Designing a nanobody against a SnoaL-like protein

The target is a SnoaL-like domain-containing protein from Paenibacillaceae: MMSREMKDMIDSYVQAYNTFDIEGMMSFLHDDITFRNIAGGEITTQTQGIQQFRELAQQSAAMFAVRCQTITGYNMSDNCIEVGITYTGTFAVDLPNGYKSGERLELTGTSKFKIADDKIILIEDYS

The starting nanobody, numbered sequentially along its chain: EVQLVESGGGVVQPGGSLRLSCVASRISRSLIAVAWYRQTPGNQRDWLATILVTGFSNYADSVKGRFTVSRDNAKNTVYLQMNSLRPEDTALYYCRDALGKYWGQGTLVTVSS

Folding the sequences together gives this model.
Amino acid sequence: MMSREMKDMIDSYVQAYNTFDIEGMMSFLHDDITFRNIAGGEITTQTQGIQQFRELAQQSAAMFAVRCQTITGYNMSDNCIEVGITYTGTFAVDLPNGYKSGERLELTGTSKFKIADDKIILIEDYS
Amino acid sequence: EVQLVESGGGVVQPGGSLRLSCVASRISRSLIAVAWYRQTPGNQRDWLATILVTGFSNYADSVKGRFTVSRDNAKNTVYLQMNSLRPEDTALYYCRDALGKYWGQGTLVTVSS
Repeated sequence: MMSREMKDMIDSYVQAYNTFDIEGMMSFLHDDITFRNIAGGEITTQTQGIQQFRELAQQSAAMFAVRCQTITGYNMSDNCIEVGITYTGTFAVDLPNGYKSGERLELTGTSKFKIADDKIILIEDYS
Repeated sequence: EVQLVESGGGVVQPGGSLRLSCVASRISRSLIAVAWYRQTPGNQRDWLATILVTGFSNYADSVKGRFTVSRDNAKNTVYLQMNSLRPEDTALYYCRDALGKYWGQGTLVTVSS
């Protein structure tokens, strides 16, 4: 896959994320997708296969009224793209943990994507 | 800074059960996500399970069906219920704020016949 095509795919995936378009996100994913969240050098959650990832994506989306990943840079190689990400989000509802509707979350990090069969087969979010 | 304190470890026979607790001190707010890990000497920590503040959880294949994570947000406490324990479950168990970087001292689980 050409570097421009990979960049366009990742940009479209992030736009689906930002617009709460869960099935739009899934449309870019290989059925065997692996997802990992890594914080402080440790896996904090992992899914295998598109059904588990869809469930996690739905739960995560339900927590926010507004969310936005902003790509801050790209580093591309054969079938692999790493992006810098700034994440912002505003909680949708009062959560059991004492977070209130309208409270804001900000994070920075990087995301690694691998492509196989013209689909995203690996996502690793680092923070 | 948030510190999580693990407790509930002990010695148990194969096939037995234990419930570990993970308590956040010095804050009134439940954490967005809490993760459980275990470690044997000479090895990296293995991720076991994560629970979100909403109650949604997911598990590593090695413990799925035997371990259950739950939370009581009123008590700011997360639990790991471990059933059908095996000798290979012997380890030091940790919980951690999934968005944090700090480790507690852990709680030791020994499964021996």

All structures here are predicted, and every verdict on binding is computed from them, not measured.

What happens with R to G at position 96 and G to D at position 100, both in the nanobody's CDR3? R96 hydrogen-bonds to the backbone of target A39 and rests against target E42, while G100 has no stable contact. The pair is predicted to impair binding. Neither new residue holds on to the target, and the nanobody sits in a different pose. Losing the arginine's hydrogen bond is a plausible cause, though the aspartate may contribute. The starting design remains the running best.

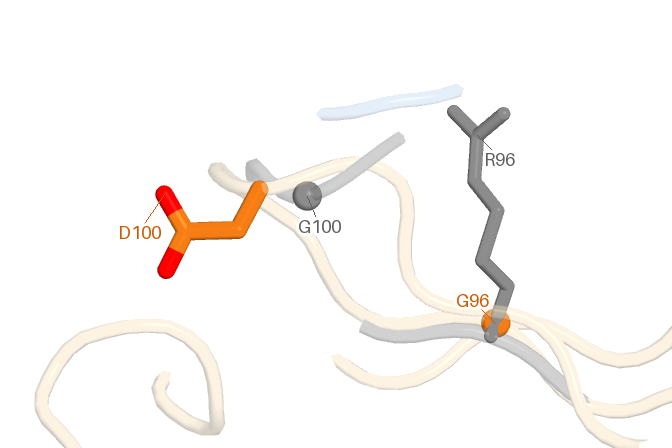
R to G at position 96 and G to D at position 100, with no target residue near enough to draw; close-ups show old side chains in gray, new ones in orange and target residues in blue. Here and below, any dashes link polar atoms that lie close in one sampled model; the description keeps to bonds found in a majority of the models.

How does the design take R to V at position 29 in CDR1, together with T to P at position 50 in CDR2? R29 lies against target Y99 and forms a salt bridge with target E103. T50 hydrogen-bonds to the backbone of target T44 and touches T45. This variant is expected to hurt badly, and it yields no reliable model of the complex. Valine cannot form a salt bridge, and proline lacks a hydroxyl and can distort a strand, so either could be responsible.

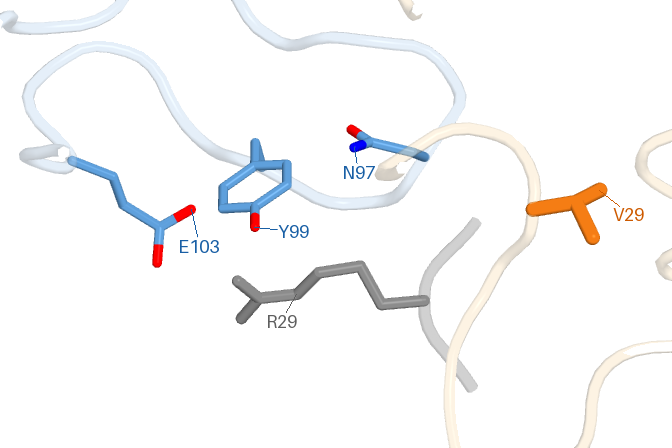
R to V at position 29, with target N97, Y99 and E103.

What about I to F at position 32 and A to M at position 35, both in CDR1? I32 nestles against the target's aromatic F91 and Y99, and A35 only grazes target T44. The prediction is that binding is severely impaired. No dependable pose emerges. Both mutations add bulk, so crowding is a reasonable guess.

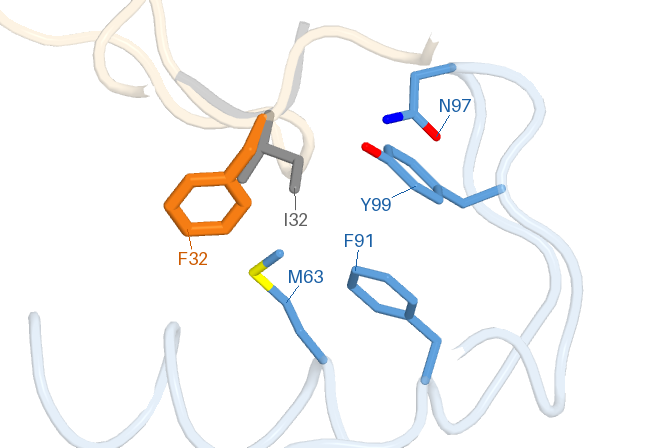
I to F at position 32, with target M63, F91, N97 and Y99.

What comes of F to L at position 56 and N to S at position 58 in CDR2, plus K to Q at position 101 in CDR3? F56 lies on a target helix at E55, L56 and Q59. N58 hydrogen-bonds to target T45 and the backbone of Q46, and K101 touches target G40. Together the three are expected to hurt a great deal, and the nanobody's placement becomes uncertain. The shorter CDR2 side chains may fail to reach their partners, but the blame cannot be divided.

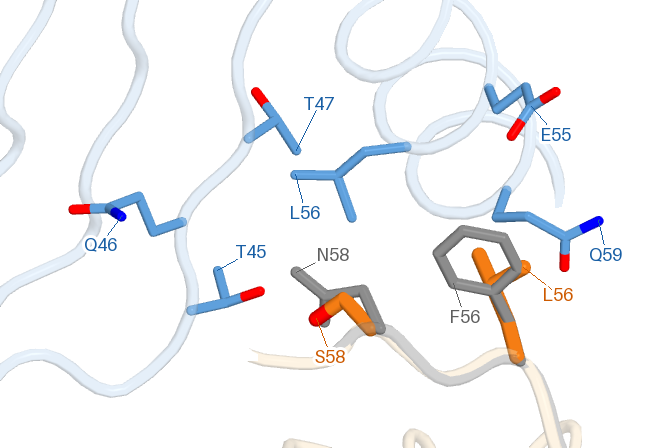
F to L at position 56 and N to S at position 58, with target T45, Q46, T47, E55, L56 and Q59.

What does R to H at position 96 do on its own? The arginine is the CDR3 residue that reaches target A39 and E42. Histidine is predicted to impair binding. It makes no lasting contact, and the pose changes, as it did with glycine here. The long reach of arginine to the target backbone probably helps set the nanobody's orientation.

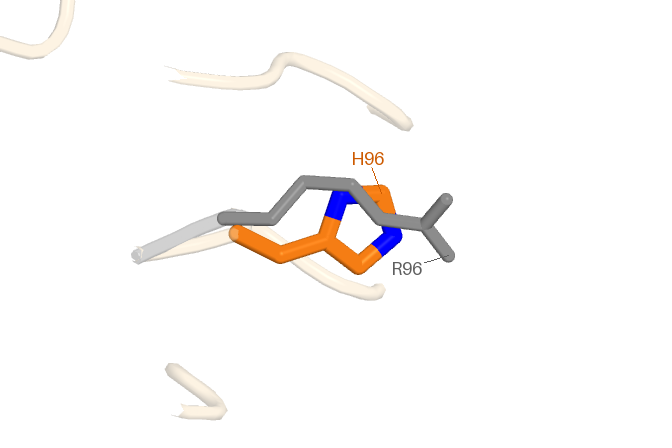
R to H at position 96, with no target residue near enough to draw.

How does F to R at position 56 fare? The phenylalanine ring covers E55, L56 and Q59 on the target helix. This single mutation is predicted to impair binding sharply, leaving no trustworthy pose. Arginine could in principle pair with target E55, but a flexible, charged chain seems a poor substitute for a broad ring over a leucine and the hydrocarbon parts of its neighbors.

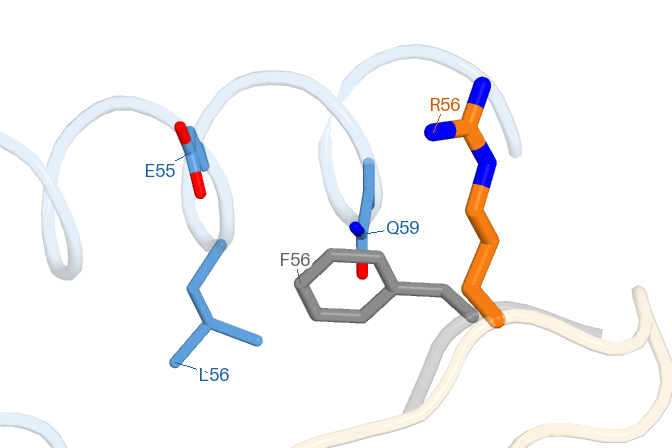
F to R at position 56, with target E55, L56 and Q59.

What if CDR2 takes V to G at position 53 and F to T at position 56? V53 touches target M63 and N97, and F56 sits on the helix around target L56. The combination is expected to hurt considerably. The complex cannot be modelled with confidence, perhaps because both mutations remove hydrophobic surface from the same loop.

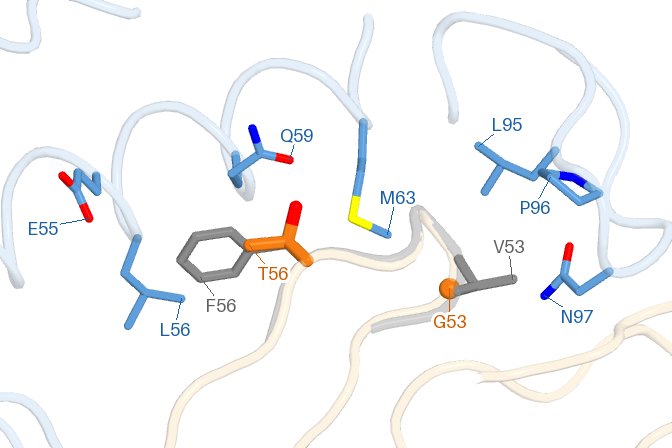
V to G at position 53 and F to T at position 56, with target E55, L56, Q59, M63, L95, P96 and N97.

What is the effect of A to L at position 35 alone? This CDR1 alanine just brushes T44 on a target strand. Leucine is predicted to impair binding heavily, and no convincing pose is found. With so little contact to lose, the trouble probably lies in the added volume, close to where nanobody Y37, W47 and T50 meet that strand.

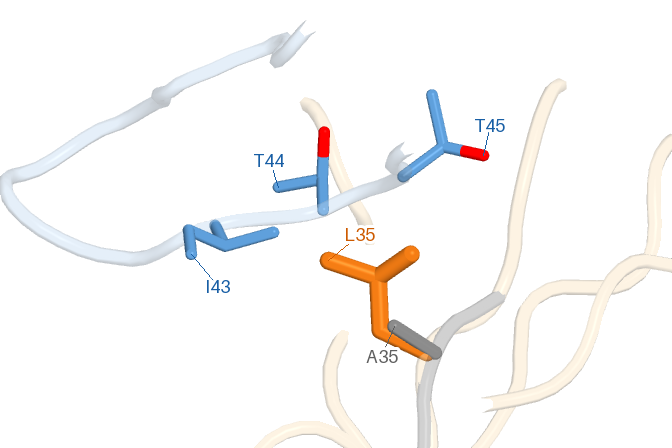
A to L at position 35, with target I43, T44 and T45.

How do R to K at position 29, N to G at position 58 and G to R at position 100 work together? R29 contacts target Y99 and E103, N58 hydrogen-bonds to target T45 and Q46, and G100 has no regular partner. This variant is expected to hurt greatly. Again there is no reliable structure to inspect. Lysine keeps the charge at 29, whereas glycine removes the side chain at 58, which makes the latter a suspect without proving it.

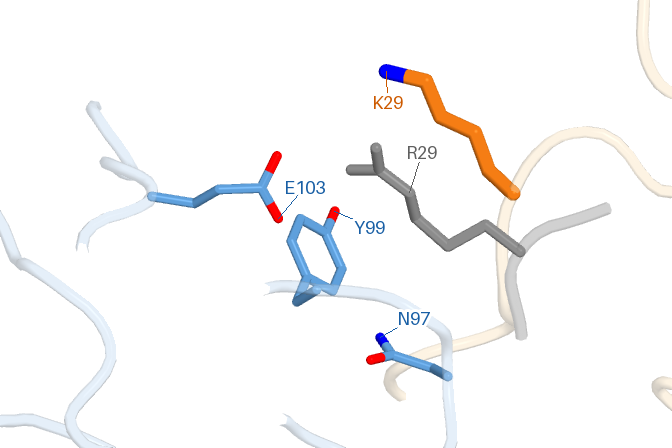
R to K at position 29, with target N97, Y99 and E103.

What does A to F at position 35 bring? The alanine makes only glancing contact with target T44. Phenylalanine is expected to hurt, though less than leucine. Its ring does settle on target T44, and nanobody V53 picks up target P96. But nanobody A98 loses T44, and R96 loses target A39 and E42, as though the ring displaces CDR3. Extra bulk here seems to cost more than it buys, although the contacts don't explain why the larger residue does less harm.

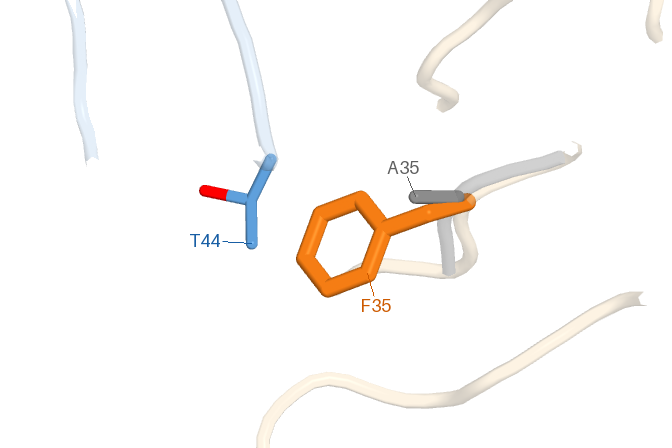
A to F at position 35, with target T44.

And F to W at position 56? The existing CDR2 ring touches target E55, L56 and Q59. Tryptophan is predicted to improve binding greatly, and this variant becomes the running best. W56 keeps all three helix contacts, reaches T45 and T47 on the target strand, and hydrogen-bonds to E55. Nanobody N58 gains a hydrogen bond to target Q52, while W47 loses one to the backbone of target T44. The double ring is likely wide enough to span helix and strand, and its NH offers a donor that phenylalanine lacks.

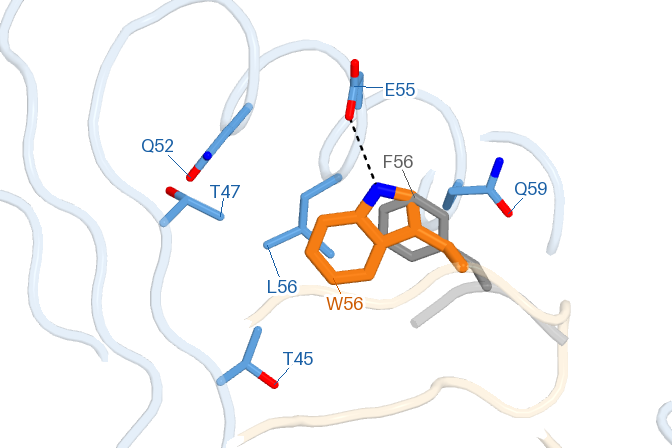
F to W at position 56, with target T45, T47, Q52, E55, L56 and Q59.

Building on that design, what follows from R to K at position 29 and W to Y at position 56? R29 contacts target Y99 and E103 and hydrogen-bonds through its backbone to N97, while W56 spans helix and strand. The pair is predicted to impair binding substantially. K29 keeps the salt bridge and touches target G98 and Y99, though the bond to N97 goes. Y56 retains only the helix contacts, without the hydrogen bond to E55, and N58 lets go of target Q52. That largely undoes what tryptophan added, so the smaller ring is the likelier cause.

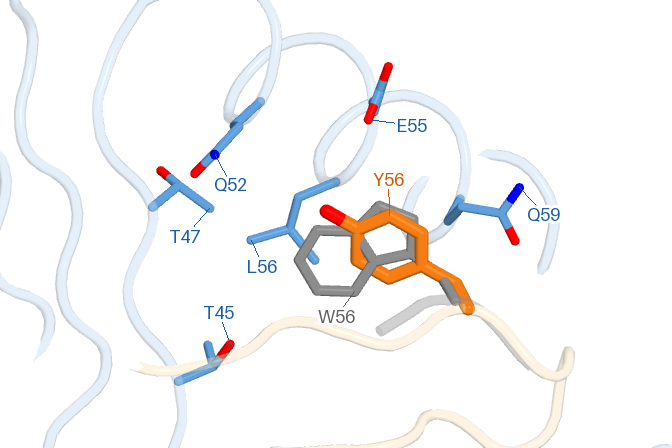
W to Y at position 56, with target T45, T47, Q52, E55, L56 and Q59.

What about R to Q at position 29 with K to N at position 101? R29 engages target N97, Y99 and E103, while K101 has no persistent contact in the running best. These mutations are expected to help, and both are carried forward. Neither new residue contacts the target consistently. Instead, nanobody S30 gains a hydrogen bond to target N97, and framework R45 forms a salt bridge with target E42, which R96 stops touching. The benefit may come from this rearrangement, though neither mutation can be credited alone. The salt bridge from position 29 appears dispensable.

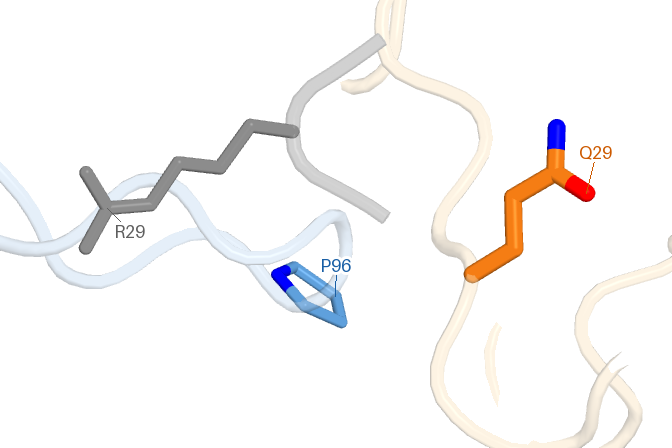
R to Q at position 29, with target P96.

How does the design respond to S to P at position 30, L to I at position 99 and G to R at position 100? S30 in CDR1 touches and hydrogen-bonds to target N97. In CDR3, L99 skims target F91 and L105, and G100 has no steady partner. The trio is predicted to improve binding and joins the running best. P30 rests on target L95 and Y99, I99 sits against target F91, and R100 forms a salt bridge with target E103. Nanobody I27 also gains target N97, and I32 gains M63 and F91. Closer hydrophobic contact and a new partner for E103 could both contribute.

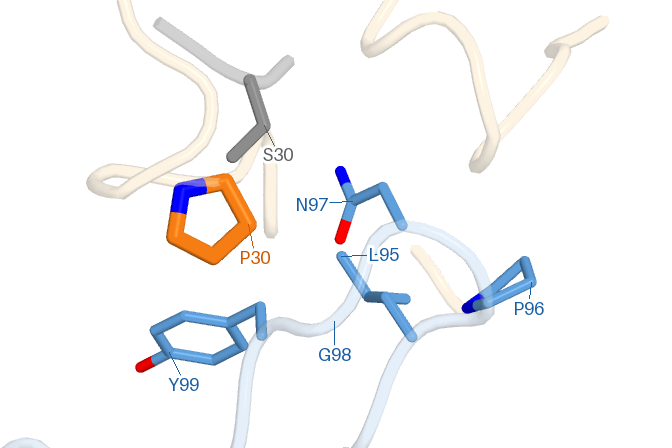
S to P at position 30, with target L95, P96, N97, G98 and Y99.

Does S to R at position 28 matter? This CDR1 serine has only marginal contact with target Y99. The mutation is expected to leave binding about the same, so the running best keeps its serine. R28 merely grazes target Y99 and K100, and nanobody I27 loses target N97. The position probably lies at the rim of the interface, where a long side chain can stay in solvent.

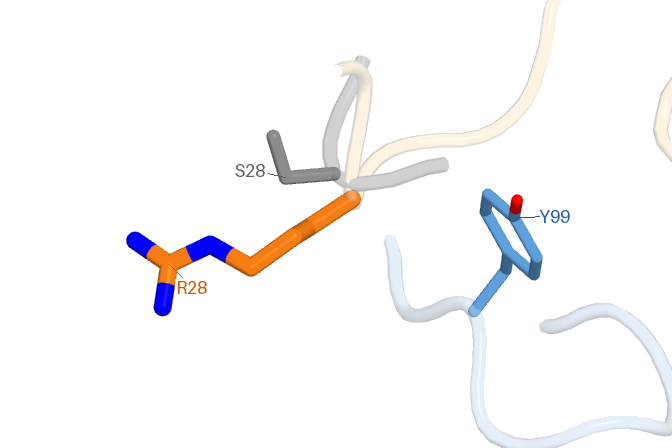
S to R at position 28, with target Y99.

What results from I to L at position 32, W to G at position 56 and N to D at position 58? I32 touches target M63 and F91, W56 spans helix and strand, and N58 hydrogen-bonds to target Q52 and the backbone of Q46. A large impairment of binding is predicted. The nanobody adopts another pose, with L32 on target Q59 and M63, G56 hardly reaching N37 and T44, and D58 bonded to N97. Removing the tryptophan is the most obvious explanation, though it is not isolated here.

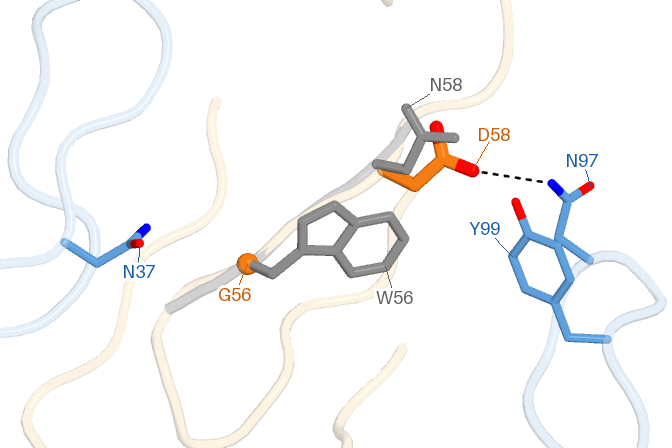
W to G at position 56 and N to D at position 58, with target N37, N97 and Y99.

What does R to E at position 100 change? This CDR3 arginine pairs with target E103. Reversing its charge is expected to hurt. E100 finds no stable partner, the pose shifts, and CDR1 loses the contacts of I27 with target N97 and of P30 with target L95 and Y99. Glutamate presumably repels E103, and the salt bridge may have been helping to hold the neighboring loop in place.

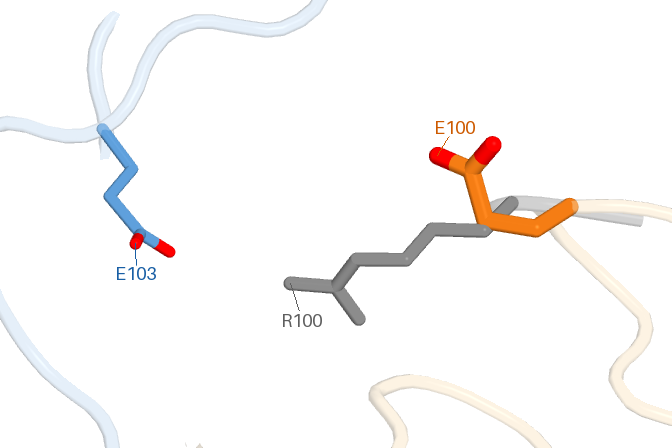
R to E at position 100, with target E103.

How do S to R at position 28, P to A at position 30 and N to R at position 58 fare? S28 brushes target Y99, P30 rests on target L95 and Y99, and N58 bonds to target Q46 and Q52. The set is predicted to impair binding severely. In a different pose, R28 has no regular contact, the backbone of A30 bonds to target Q59, and R58 engages target G98, Y99 and E103. Those new contacts apparently don't make up for the lost arrangement. Since R28 alone made little difference, positions 30 and 58 are the likelier culprits.

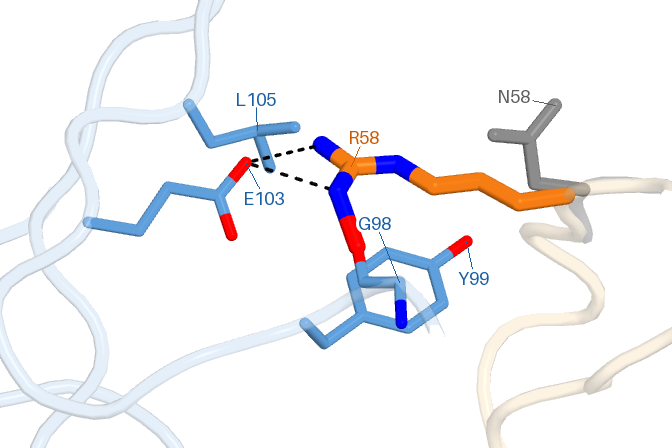
N to R at position 58, with target G98, Y99, E103 and L105.

What happens with V to L at position 53, R to T at position 96 and I to K at position 99? V53 in CDR2 touches target M63 and V93. In CDR3, R96 bonds to the backbone of target A39 and I99 sits on target F91. These mutations are expected to hurt markedly. The pose changes, L53 lands on target Q59, and neither T96 nor K99 keeps a contact. Every replacement of R96 has come with a different pose, and charged lysine is probably a poor partner for the nonpolar F91 patch.

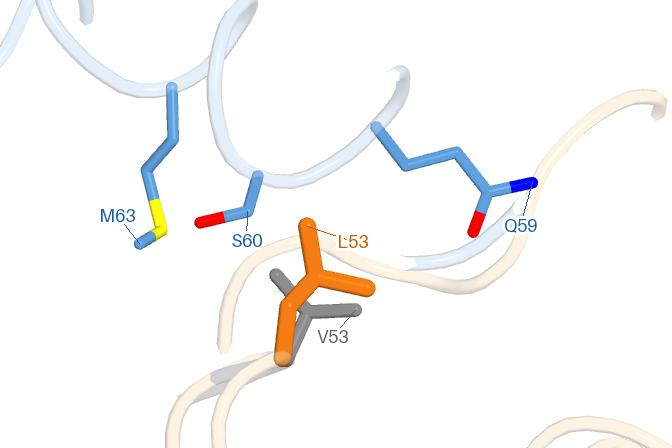
V to L at position 53, with target Q59, S60 and M63.

The best design overall carries R to Q at position 29, S to P at 30, F to W at 56, L to I at 99, G to R at 100 and K to N at 101. Its interface is modelled with confidence, and it is predicted to bind far better than the starting nanobody.

Its sequence is: EVQLVESGGGVVQPGGSLRLSCVASRISQPLIAVAWYRQTPGNQRDWLATILVTGWSNYADSVKGRFTVSRDNAKNTVYLQMNSLRPEDTALYYCRDAIRNYWGQGTLVTVSS

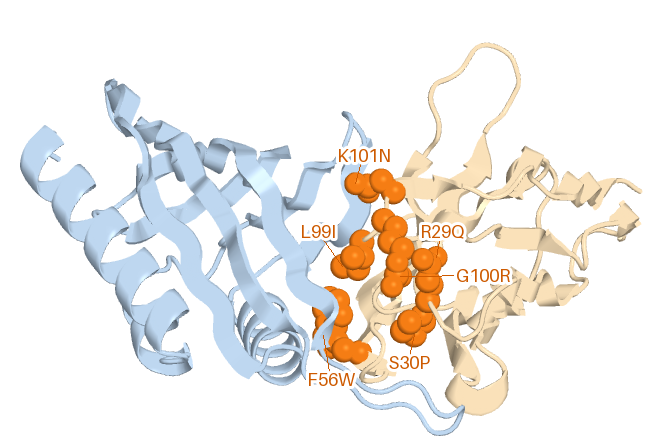
The whole final complex, with the target in pale blue, the nanobody in pale orange and side chains that differ from the start as orange spheres.

For this target, the predictions favor above all a tryptophan at nanobody position 56, spanning target T45 and T47 and the helix at E55, L56 and Q59, with N58 beside it hydrogen-bonding to target Q46 and Q52. They favor compact hydrophobic side chains, as in nanobody P30, I32, V53 and I99, against the target patch of M63, F91, V93, L95 and Y99. Nanobody Y37, W47 and T50 line the target strand around I43 and T44, with Y37 and T50 bonding to its backbone. Arginines supply further anchors: R96 to the backbone of target A39, R100 to E103 and R45 to E42.

The predictions argue against smaller or charged residues at nanobody position 56, bulk at 35, replacing R96, and a negative charge at 100. Variants that changed N58 also fared poorly, though always alongside other mutations. Positions 28, 29 and 101 make little direct contact in the best design and look like the places with the most freedom.